The target is a STAS/SEC14 domain-containing protein from Flavobacteriaceae.

Target sequence: MPLKLKHTLNRDYLKVEILGERTAGMEVAESKAIWKEISELVNRKQKTRVLALMKVQGRLPINSAFQIAESAKNLGWSQNYKLAVVAGSEAVLMNIRLSEMIMTNLGYEMKLFGSARMARKWLLSD

Starting nanobody, numbered sequentially along the chain: QVQLQESGGGLVQAGGSLRLSCTASGRTSSLQQMGWFRQAPGKEREFVATVILELGLTDYADSVKGRFTISRDNAKNTVYLQMNSLKPEDTAVYYCAAGGLRNPYDPDLQDYWGQGTQVTVSS

The two are predicted to dock like this:
């Protein structure tokens, strides 16, 4: 199953939900497509704070995580955006932790959480 | 600032095993990944294996996958490369590399290098 995106507009932030299972060999292309779509929503809805719920199955290879992160600018992701990511399981958490580390090193504001409540609290703080 | 010291190289017959070690010293708190590259005579240095130190995530070159295993001991600032089922084409100088979290597959993006240790696999 490819990745699917759902979104809900909140007054203070854009909420997105990413679901599905990664397709082996397509991990970079699928992820770039999703994050390009999210970047377009951020611009269109004028919300620079994003709450992302990650319900994705399948491993993201290490090299893929670097390729996706290095593409962030070309996908329209600004260093002025603030991203809180919620992982619902330890397996999902590990898949995203590497991406968080890479993105932070590139100067993007991104943080990973195990609960939506703590993610929203951080996301809305200054 | 960081020094890397390899050990464990040597001569082994095809089908045999070796374990390489690399210990980091100095200002090691800045290291986010460590790994191995190798260079055969007349060839460019090529990626072998990496480990993301905080997460324990590992990756390998296709040519060694299933035969080599990288592991870490963060308390000792040491990584190991267990090399099984060795082949003559594994003959090379093996280099430990380390740095921040940049692309661990690219030899030009490594912050620190060891002196290298020779591995020779005879037929």
């Amino acid at each position: 199953m490819p990745l699917k995106l759902k979104h809900t507009l909140n007054r203070d932030y854009l909420k997105v939900e990413i679901l599905g299972e990664r397709t082996a060999g397509m991990e970079v292309a699928e992820s770039k497509a999703i994050w390009k779509e999210i970047s377009e929503l951020v611009n269109r809805k004028q919300k620079t704070r994003v709450l992302a719920l990650m319900k994705v199955q399948g491993r993201l290879p290490i090299n893929s995580a670097f390729q996706i992160a290095e593409s962030a600018k070309n996908l329209g992701w600004s260093q002025n955006y603030k991203l809180a990511v919620v992982a619902g399981s330890e397996a999902v958490l590990m898949n995203i932790r590497l991406s968080e580390m890479i993105m932070t090193n590139l100067g993007y504001e991104m943080k990973l959480f195990g609960s939506a409540r703590m993610a929203r609290k951080w996301l809305l703080s200054d | 600032q960081v020094q890397l010291q390899e050990s464990g190289g040597g001569l082994v017959q095809a089908g045999g095993s070796l374990r390489l070690s690399c210990t980091a010293s100095g200002r090691t708190s800045s290291l986010q990944q460590m790994g191995w590259f190798r260079q055969a005579p007349g060839k460019e240095r090529e990626f072998v294996a990496t480990v993301i130190l905080e997460l324990g995530l590992t990756d390998y070159a296709d040519s060694v996958k299933g035969r080599f295993t990288i592991s870490r001991d963060n308390a000792k600032n040491t990584v190991y490369l267990q090399m099984n089922s060795l082949k003559p084409e594994d003959t090379a100088v093996y280099y430990c590399a380390a740095g921040g979290l940049r692309n661990p597959y690219d030899p030009d993006l490594q912050d620190y290098w060891g002196q290298g240790t020779q591995v020779t696999v005879s037929s």

All structures and effects on binding described here are computed by a model rather than measured.

The first step changes the binder's leucine 55 to arginine, in CDR2, and is predicted to be deleterious. Leu55 rests against the target's helical residues Arg97, Leu98 and Met101. Arginine keeps only the contact with Arg97, so it probably suffers from both lost hydrophobic packing and repulsion between positive charges.

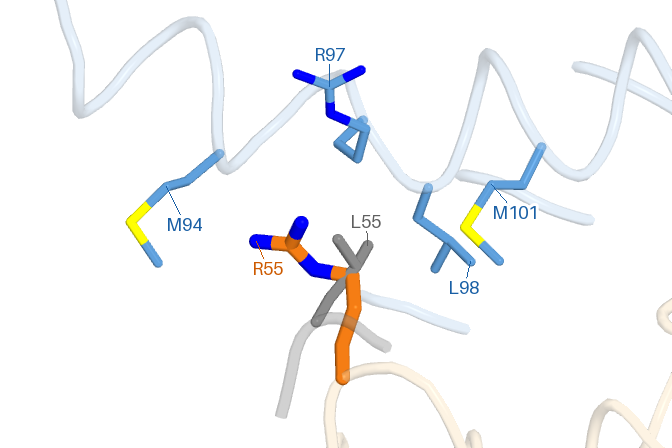
Binder leucine 55 (gray) to arginine (orange), with target Met94, Arg97, Leu98 and Met101 in blue. These views use one predicted model apiece and draw its polar contacts as dashes; a bond that most other predictions lack is treated as absent in the text.

Changing tyrosine 105 to arginine, in CDR3, improves the modelled interface. Tyrosine lies against target Ile62 and Asn63 and hydrogen-bonds to the latter's backbone, whereas arginine only packs against Asn63. The benefit may arise nearby: binder Asp59 now meets target Ile62, and binder Asn103 hydrogen-bonds to target Asn63 and touches Phe66. This variant becomes the parent sequence.

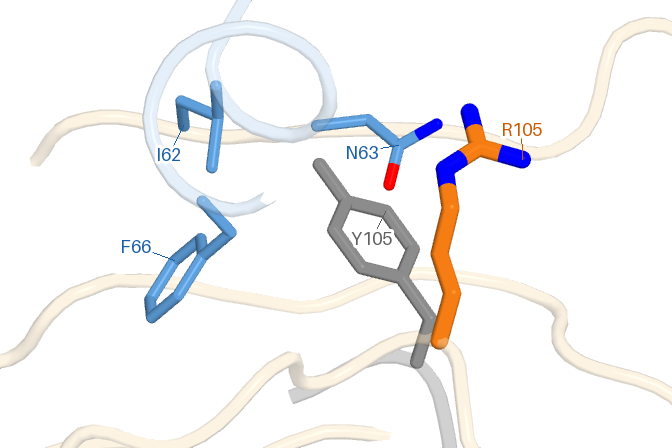
Tyrosine 105 to arginine, with target Ile62, Asn63 and Phe66.

With proline 104 to leucine, also in CDR3, the nanobody is predicted to bind much more weakly. Either side chain reaches target Phe66, but binder Leu101 loses target Ile102 and binder Asn103 loses Phe66. A hydrogen bond gained between binder Gln32 and target Asn105 does not compensate. Proline's small, rigid ring may help position its neighbours.

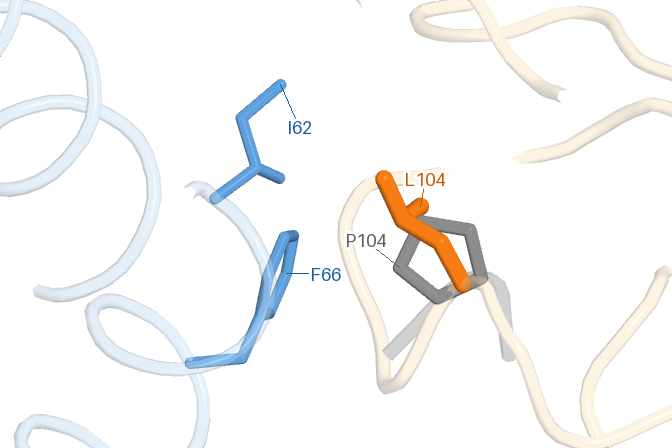
Proline 104 to leucine, beside target Ile62 and Phe66.

Next, arginine 102 to isoleucine weakens the modelled interaction. Both residues merely graze target Phe66, but binder Asn103 loses its hydrogen bond to target Asn63, suggesting an indirect effect through the CDR3 loop.

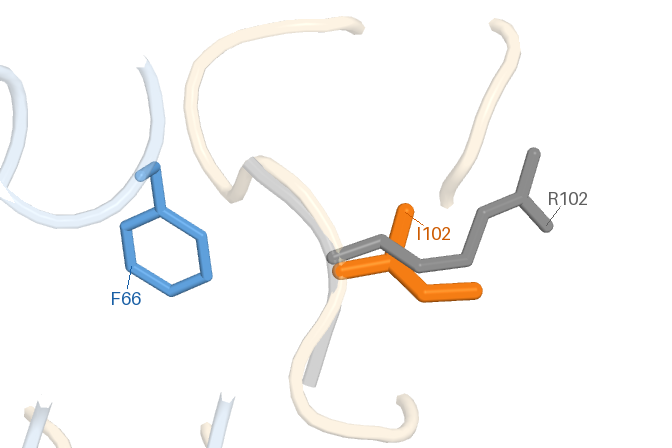
Arginine 102 to isoleucine, near target Phe66.

Together, leucine 57 to isoleucine and leucine 101 to serine make the design far less likely to bind, by the model. In the parent sequence, Leu57 covers target Ile62, Met94 and Leu98, while Leu101 covers target Phe66, Met101 and Ile102. The variant cannot be placed reliably on the target. Lost hydrophobic packing is a plausible cause, but neither replacement can be singled out.

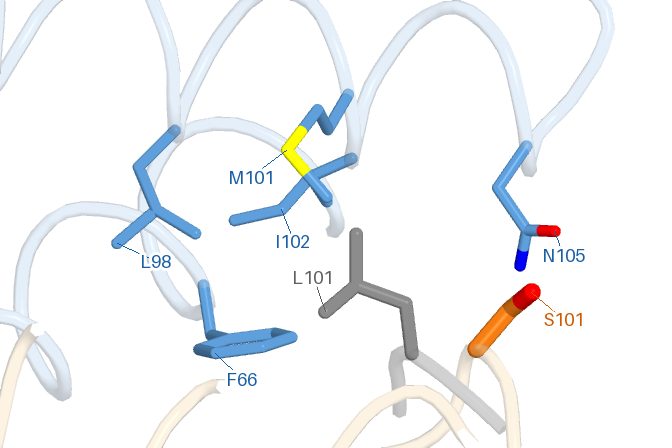
Leucine 101 to serine, laid onto the parent's pose, with target Phe66, Leu98, Met101, Ile102 and Asn105.

The CDR3 replacement of asparagine 103 to serine is predicted to be neutral. Serine preserves the hydrogen bond to target Asn63 while giving up contact with Phe66, so a small polar side chain may suffice here. The parent sequence keeps asparagine.

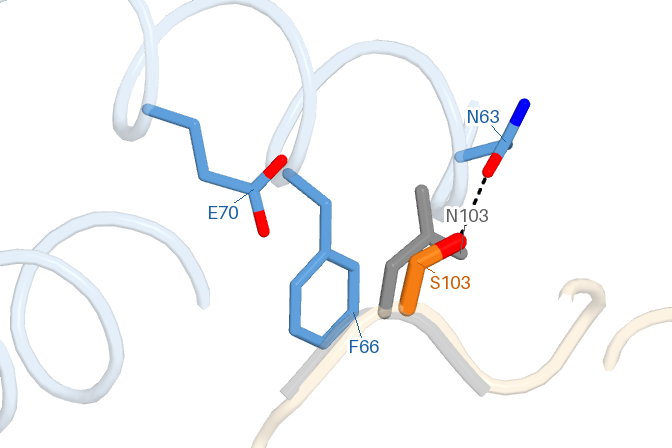
Asparagine 103 to serine, with target Asn63, Phe66 and Glu70.

On changing leucine 101 to asparagine, the modelled interface deteriorates sharply. Asparagine still touches target Phe66 and Ile102, lies against target Asn105, and exchanges packing against Met101 for a hydrogen bond to its backbone. Binder Asp59 also loses target Ile62. Although similar in size to leucine, the polar amide is probably costly to bury in this greasy patch.

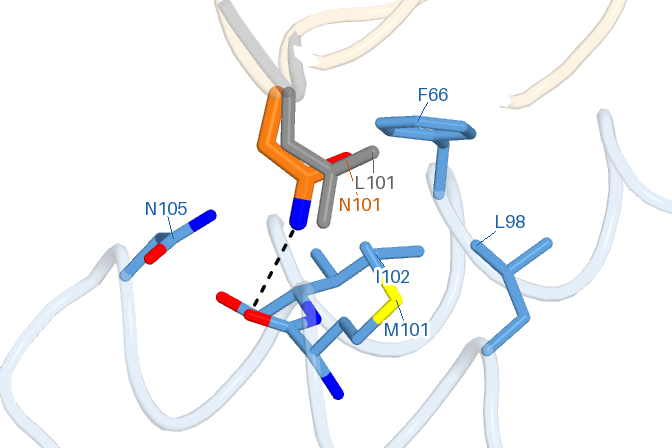
Leucine 101 to asparagine, among target Phe66, Leu98, Met101, Ile102 and Asn105.

Arginine 102 to aspartate is predicted to be strongly deleterious. The arginine only brushes target Phe66, and the variant has no dependable modelled position, so the contacts do not explain this result. Reversing the charge may disturb CDR3 or its electrostatic fit to the target.

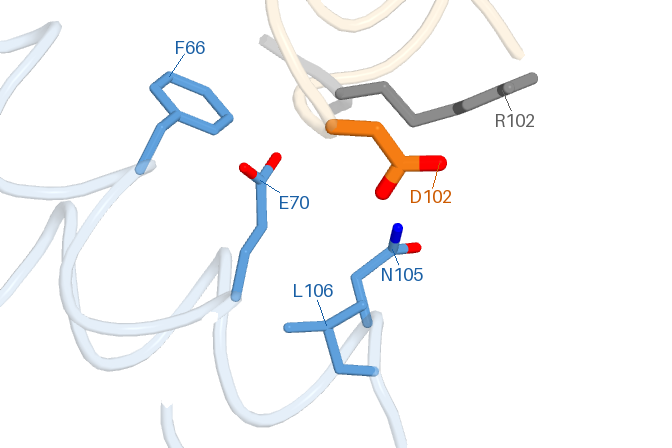
Arginine 102 to aspartate, laid onto the parent's pose, with target Phe66, Glu70, Asn105 and Leu106.

The next step pairs aspartate 59 to glutamate, in CDR2, with leucine 101 to phenylalanine, and the modelled interaction gets weaker. Glutamate stays against target Ile62 and adds a hydrogen bond to its backbone. Phenylalanine keeps leucine's packing partners and adds target Leu98. However, the backbone hydrogen bond from binder position 101 to target Asn105 disappears, and binder Leu57 leaves Ile62. Added contacts need not mean a better fit, and either replacement could be responsible.

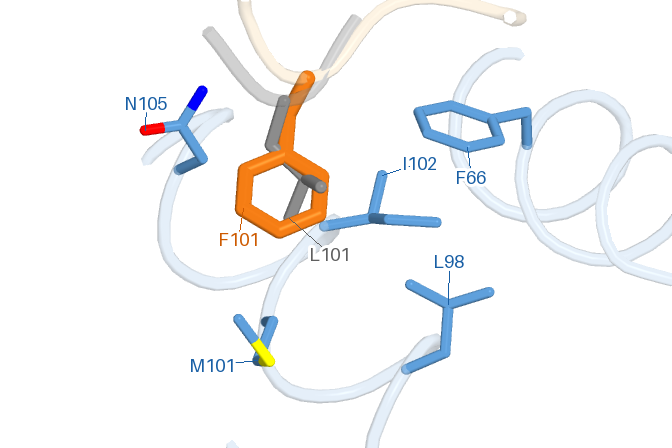
Leucine 101 to phenylalanine, with target Phe66, Leu98, Met101, Ile102 and Asn105.

With aspartate 59 to phenylalanine, binding is predicted to be far weaker. Aspartate sits against target Ile62, which might seem a good partner for an aromatic ring, yet the model finds no convincing arrangement for the variant. The ring may be too bulky, or the negative charge may matter.

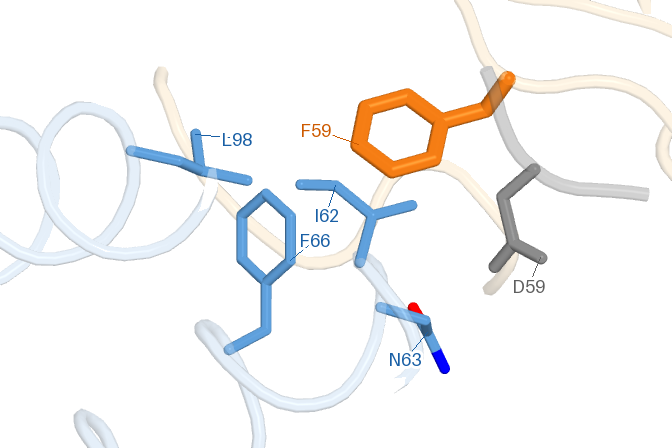
Aspartate 59 to phenylalanine, with target Ile62, Asn63, Phe66 and Leu98.

The modelled interface deteriorates greatly with leucine 55 to tyrosine. In this parent, leucine spans target Met94, Arg97, Leu98 and Met101, while tyrosine retains only Arg97 and Met101. Like arginine earlier, it loses Leu98, suggesting that this helix face suits a compact, branched hydrophobic residue.

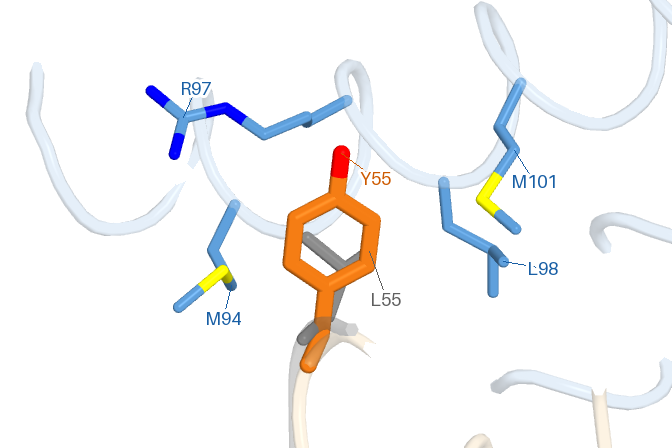
Leucine 55 to tyrosine, beside target Met94, Arg97, Leu98 and Met101.

Combining isoleucine 52 to aspartate, in CDR2, with proline 104 to alanine leaves the nanobody much less likely to bind, by the model. The original residues contact target Leu98 and Phe66, respectively, and the variant's placement is too uncertain to interpret. A charge beside hydrophobic Leu98 could be costly, though this step cannot separate the replacements.

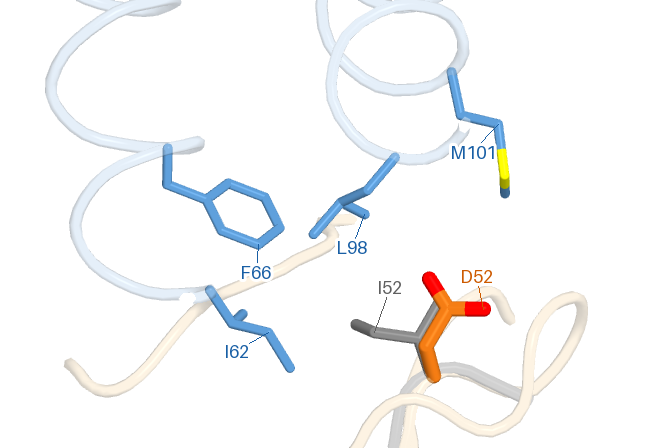
Isoleucine 52 to aspartate, laid onto the parent's pose, with target Ile62, Phe66, Leu98 and Met101.

On its own, proline 104 to alanine is predicted to be deleterious. Proline leans on target Phe66, but alanine makes no lasting contact, and binder Asn103 loses that ring too. The setback is smaller than in the previous step, implying that aspartate at position 52 adds harm there.

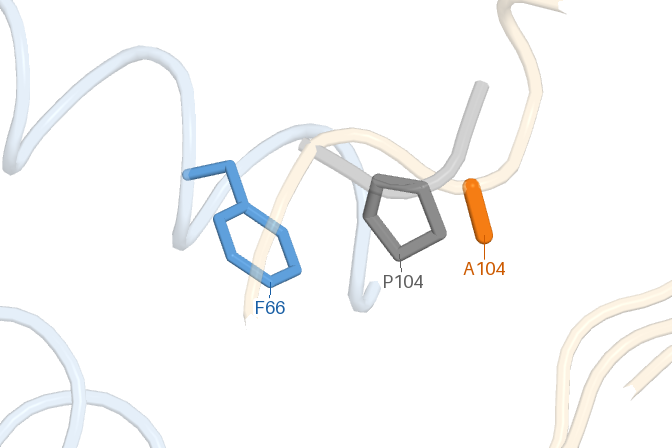
Proline 104 to alanine, near target Phe66.

With arginine 105 to asparagine and aspartate 106 to arginine, both in CDR3, the nanobody is predicted to bind more tightly. Binder position 105 now only skims target Asn63, and position 106 has no stable target contact before or after. Elsewhere, binder Pro104 gains target Ile62 and Asn63, and binder Asp59 hydrogen-bonds to the Ile62 backbone. Binder Glu54 loses target Met101, and binder Asn103 its hydrogen bond to Asn63. The pair may work by resettling the loops, and both replacements enter the parent sequence.

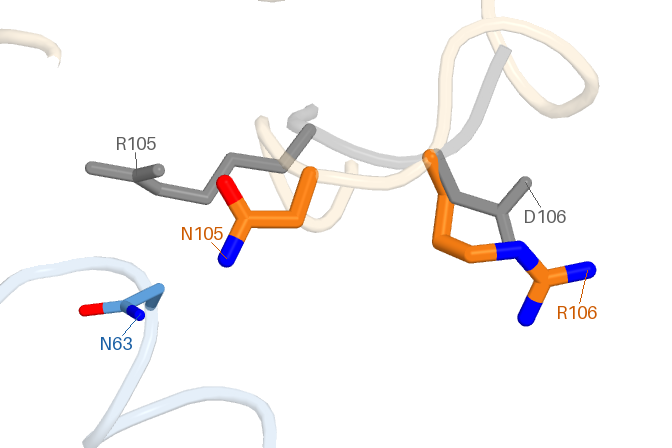
Arginine 105 to asparagine and aspartate 106 to arginine, with target Asn63.

Aspartate 59 to glutamate, this time with leucine 101 to lysine, makes the modelled interaction weaker. Glutamate hydrogen-bonds to the backbone of target Ile62 and Asn63 but lacks the salt bridge that aspartate makes with target Arg59. Lysine gives up leucine's packing against target Phe66 and Met101 and lies against target Asn105 instead. Either loss could account for the outcome.

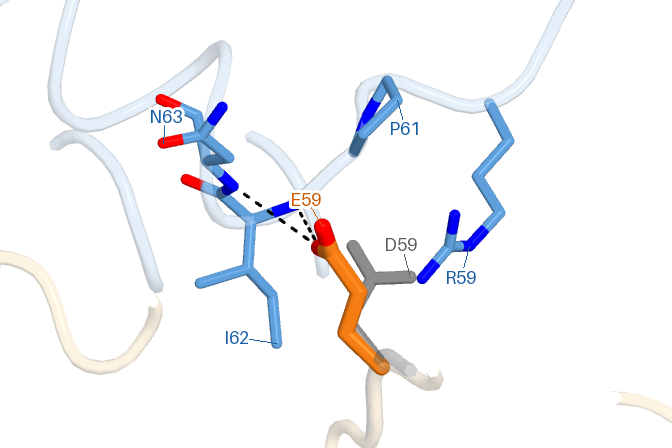
Aspartate 59 to glutamate, with target Arg59, Pro61, Ile62 and Asn63.

In CDR1, glutamine 32 to phenylalanine is predicted to be beneficial. Glutamine hardly reaches target Met101 and Asn105, whereas phenylalanine settles against target Phe66, Leu98 and Met101, probably burying more of that hydrophobic surface. Binder Asn103 regains its hydrogen bond to target Asn63, although binder Ile52 and Pro104 lose contact with Leu98 and Asn63, respectively. Phe32 joins the parent sequence.

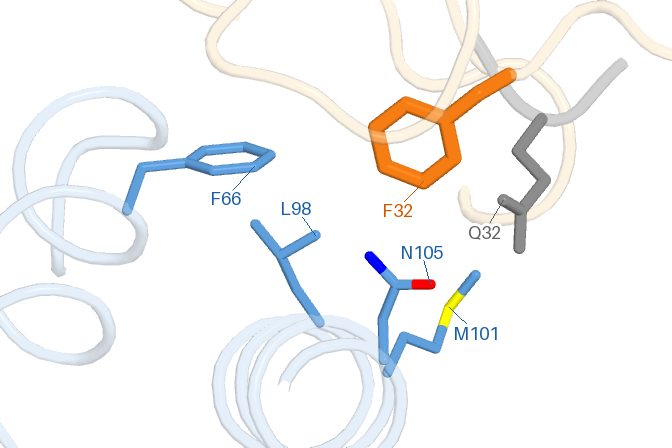
Glutamine 32 to phenylalanine, with target Phe66, Leu98, Met101 and Asn105.

Changing phenylalanine 32 to tyrosine along with aspartate 59 to glutamate weakens predicted binding. Tyrosine keeps target Met101 but loses Phe66 and Leu98, while glutamate reproduces aspartate's contacts with target Arg59, Pro61 and Ile62. Binder Ile52 recovers Leu98, and binder Asn103 loses its hydrogen bond to target Asn63. The contacts suggest a poorly accommodated hydroxyl, but tyrosine is not tested alone.

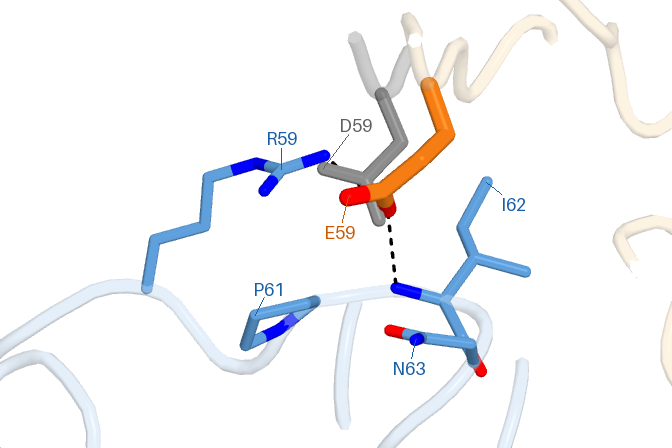
Aspartate 59 to glutamate, beside target Arg59, Pro61, Ile62 and Asn63.

The best design therefore differs from the start by glutamine 32 to phenylalanine, tyrosine 105 to asparagine and aspartate 106 to arginine. It is predicted to bind much more tightly than the starting nanobody, and its interface is modelled with confidence.

Final sequence: QVQLQESGGGLVQAGGSLRLSCTASGRTSSLFQMGWFRQAPGKEREFVATVILELGLTDYADSVKGRFTISRDNAKNTVYLQMNSLKPEDTAVYYCAAGGLRNPNRPDLQDYWGQGTQVTVSS

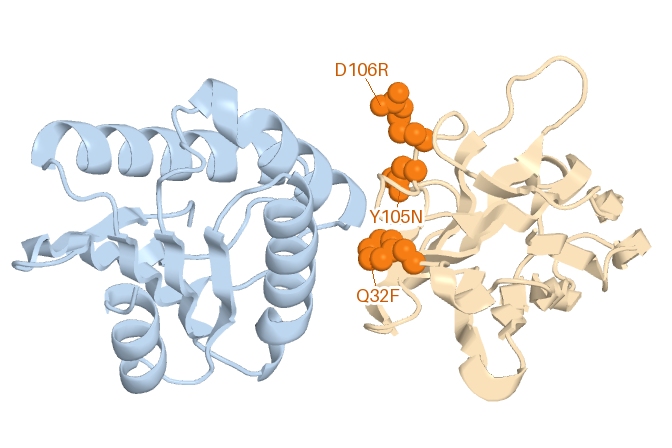
The final complex, with the target pale blue, the binder pale orange and side chains that differ from the start as orange spheres.

The predictions favor a binder that covers the target's hydrophobic helical surface of Ile62, Phe66, Met94, Leu98, Met101 and Ile102 with well-fitted nonpolar side chains. On the nanobody, that means phenylalanine at 32, isoleucine at 52, leucines at 55, 57 and 101, and proline at 104. Polar contacts complete the site: binder Glu54 and Asp59 form salt bridges with target Arg97 and Arg59, respectively, and asparagine or serine at binder position 103 hydrogen-bonds to target Asn63. In CDR3, the model also prefers keeping Arg102 and pairing Asn105 with Arg106, despite their limited direct contact.

The predictions argue against polar or charged residues at binder positions 52 and 101, arginine or tyrosine at 55, an aromatic ring at 59, and giving up the proline at 104. Even conservative replacements, such as tyrosine at 32 or glutamate at 59, deserve caution, since each appears only in combinations predicted to bind more weakly.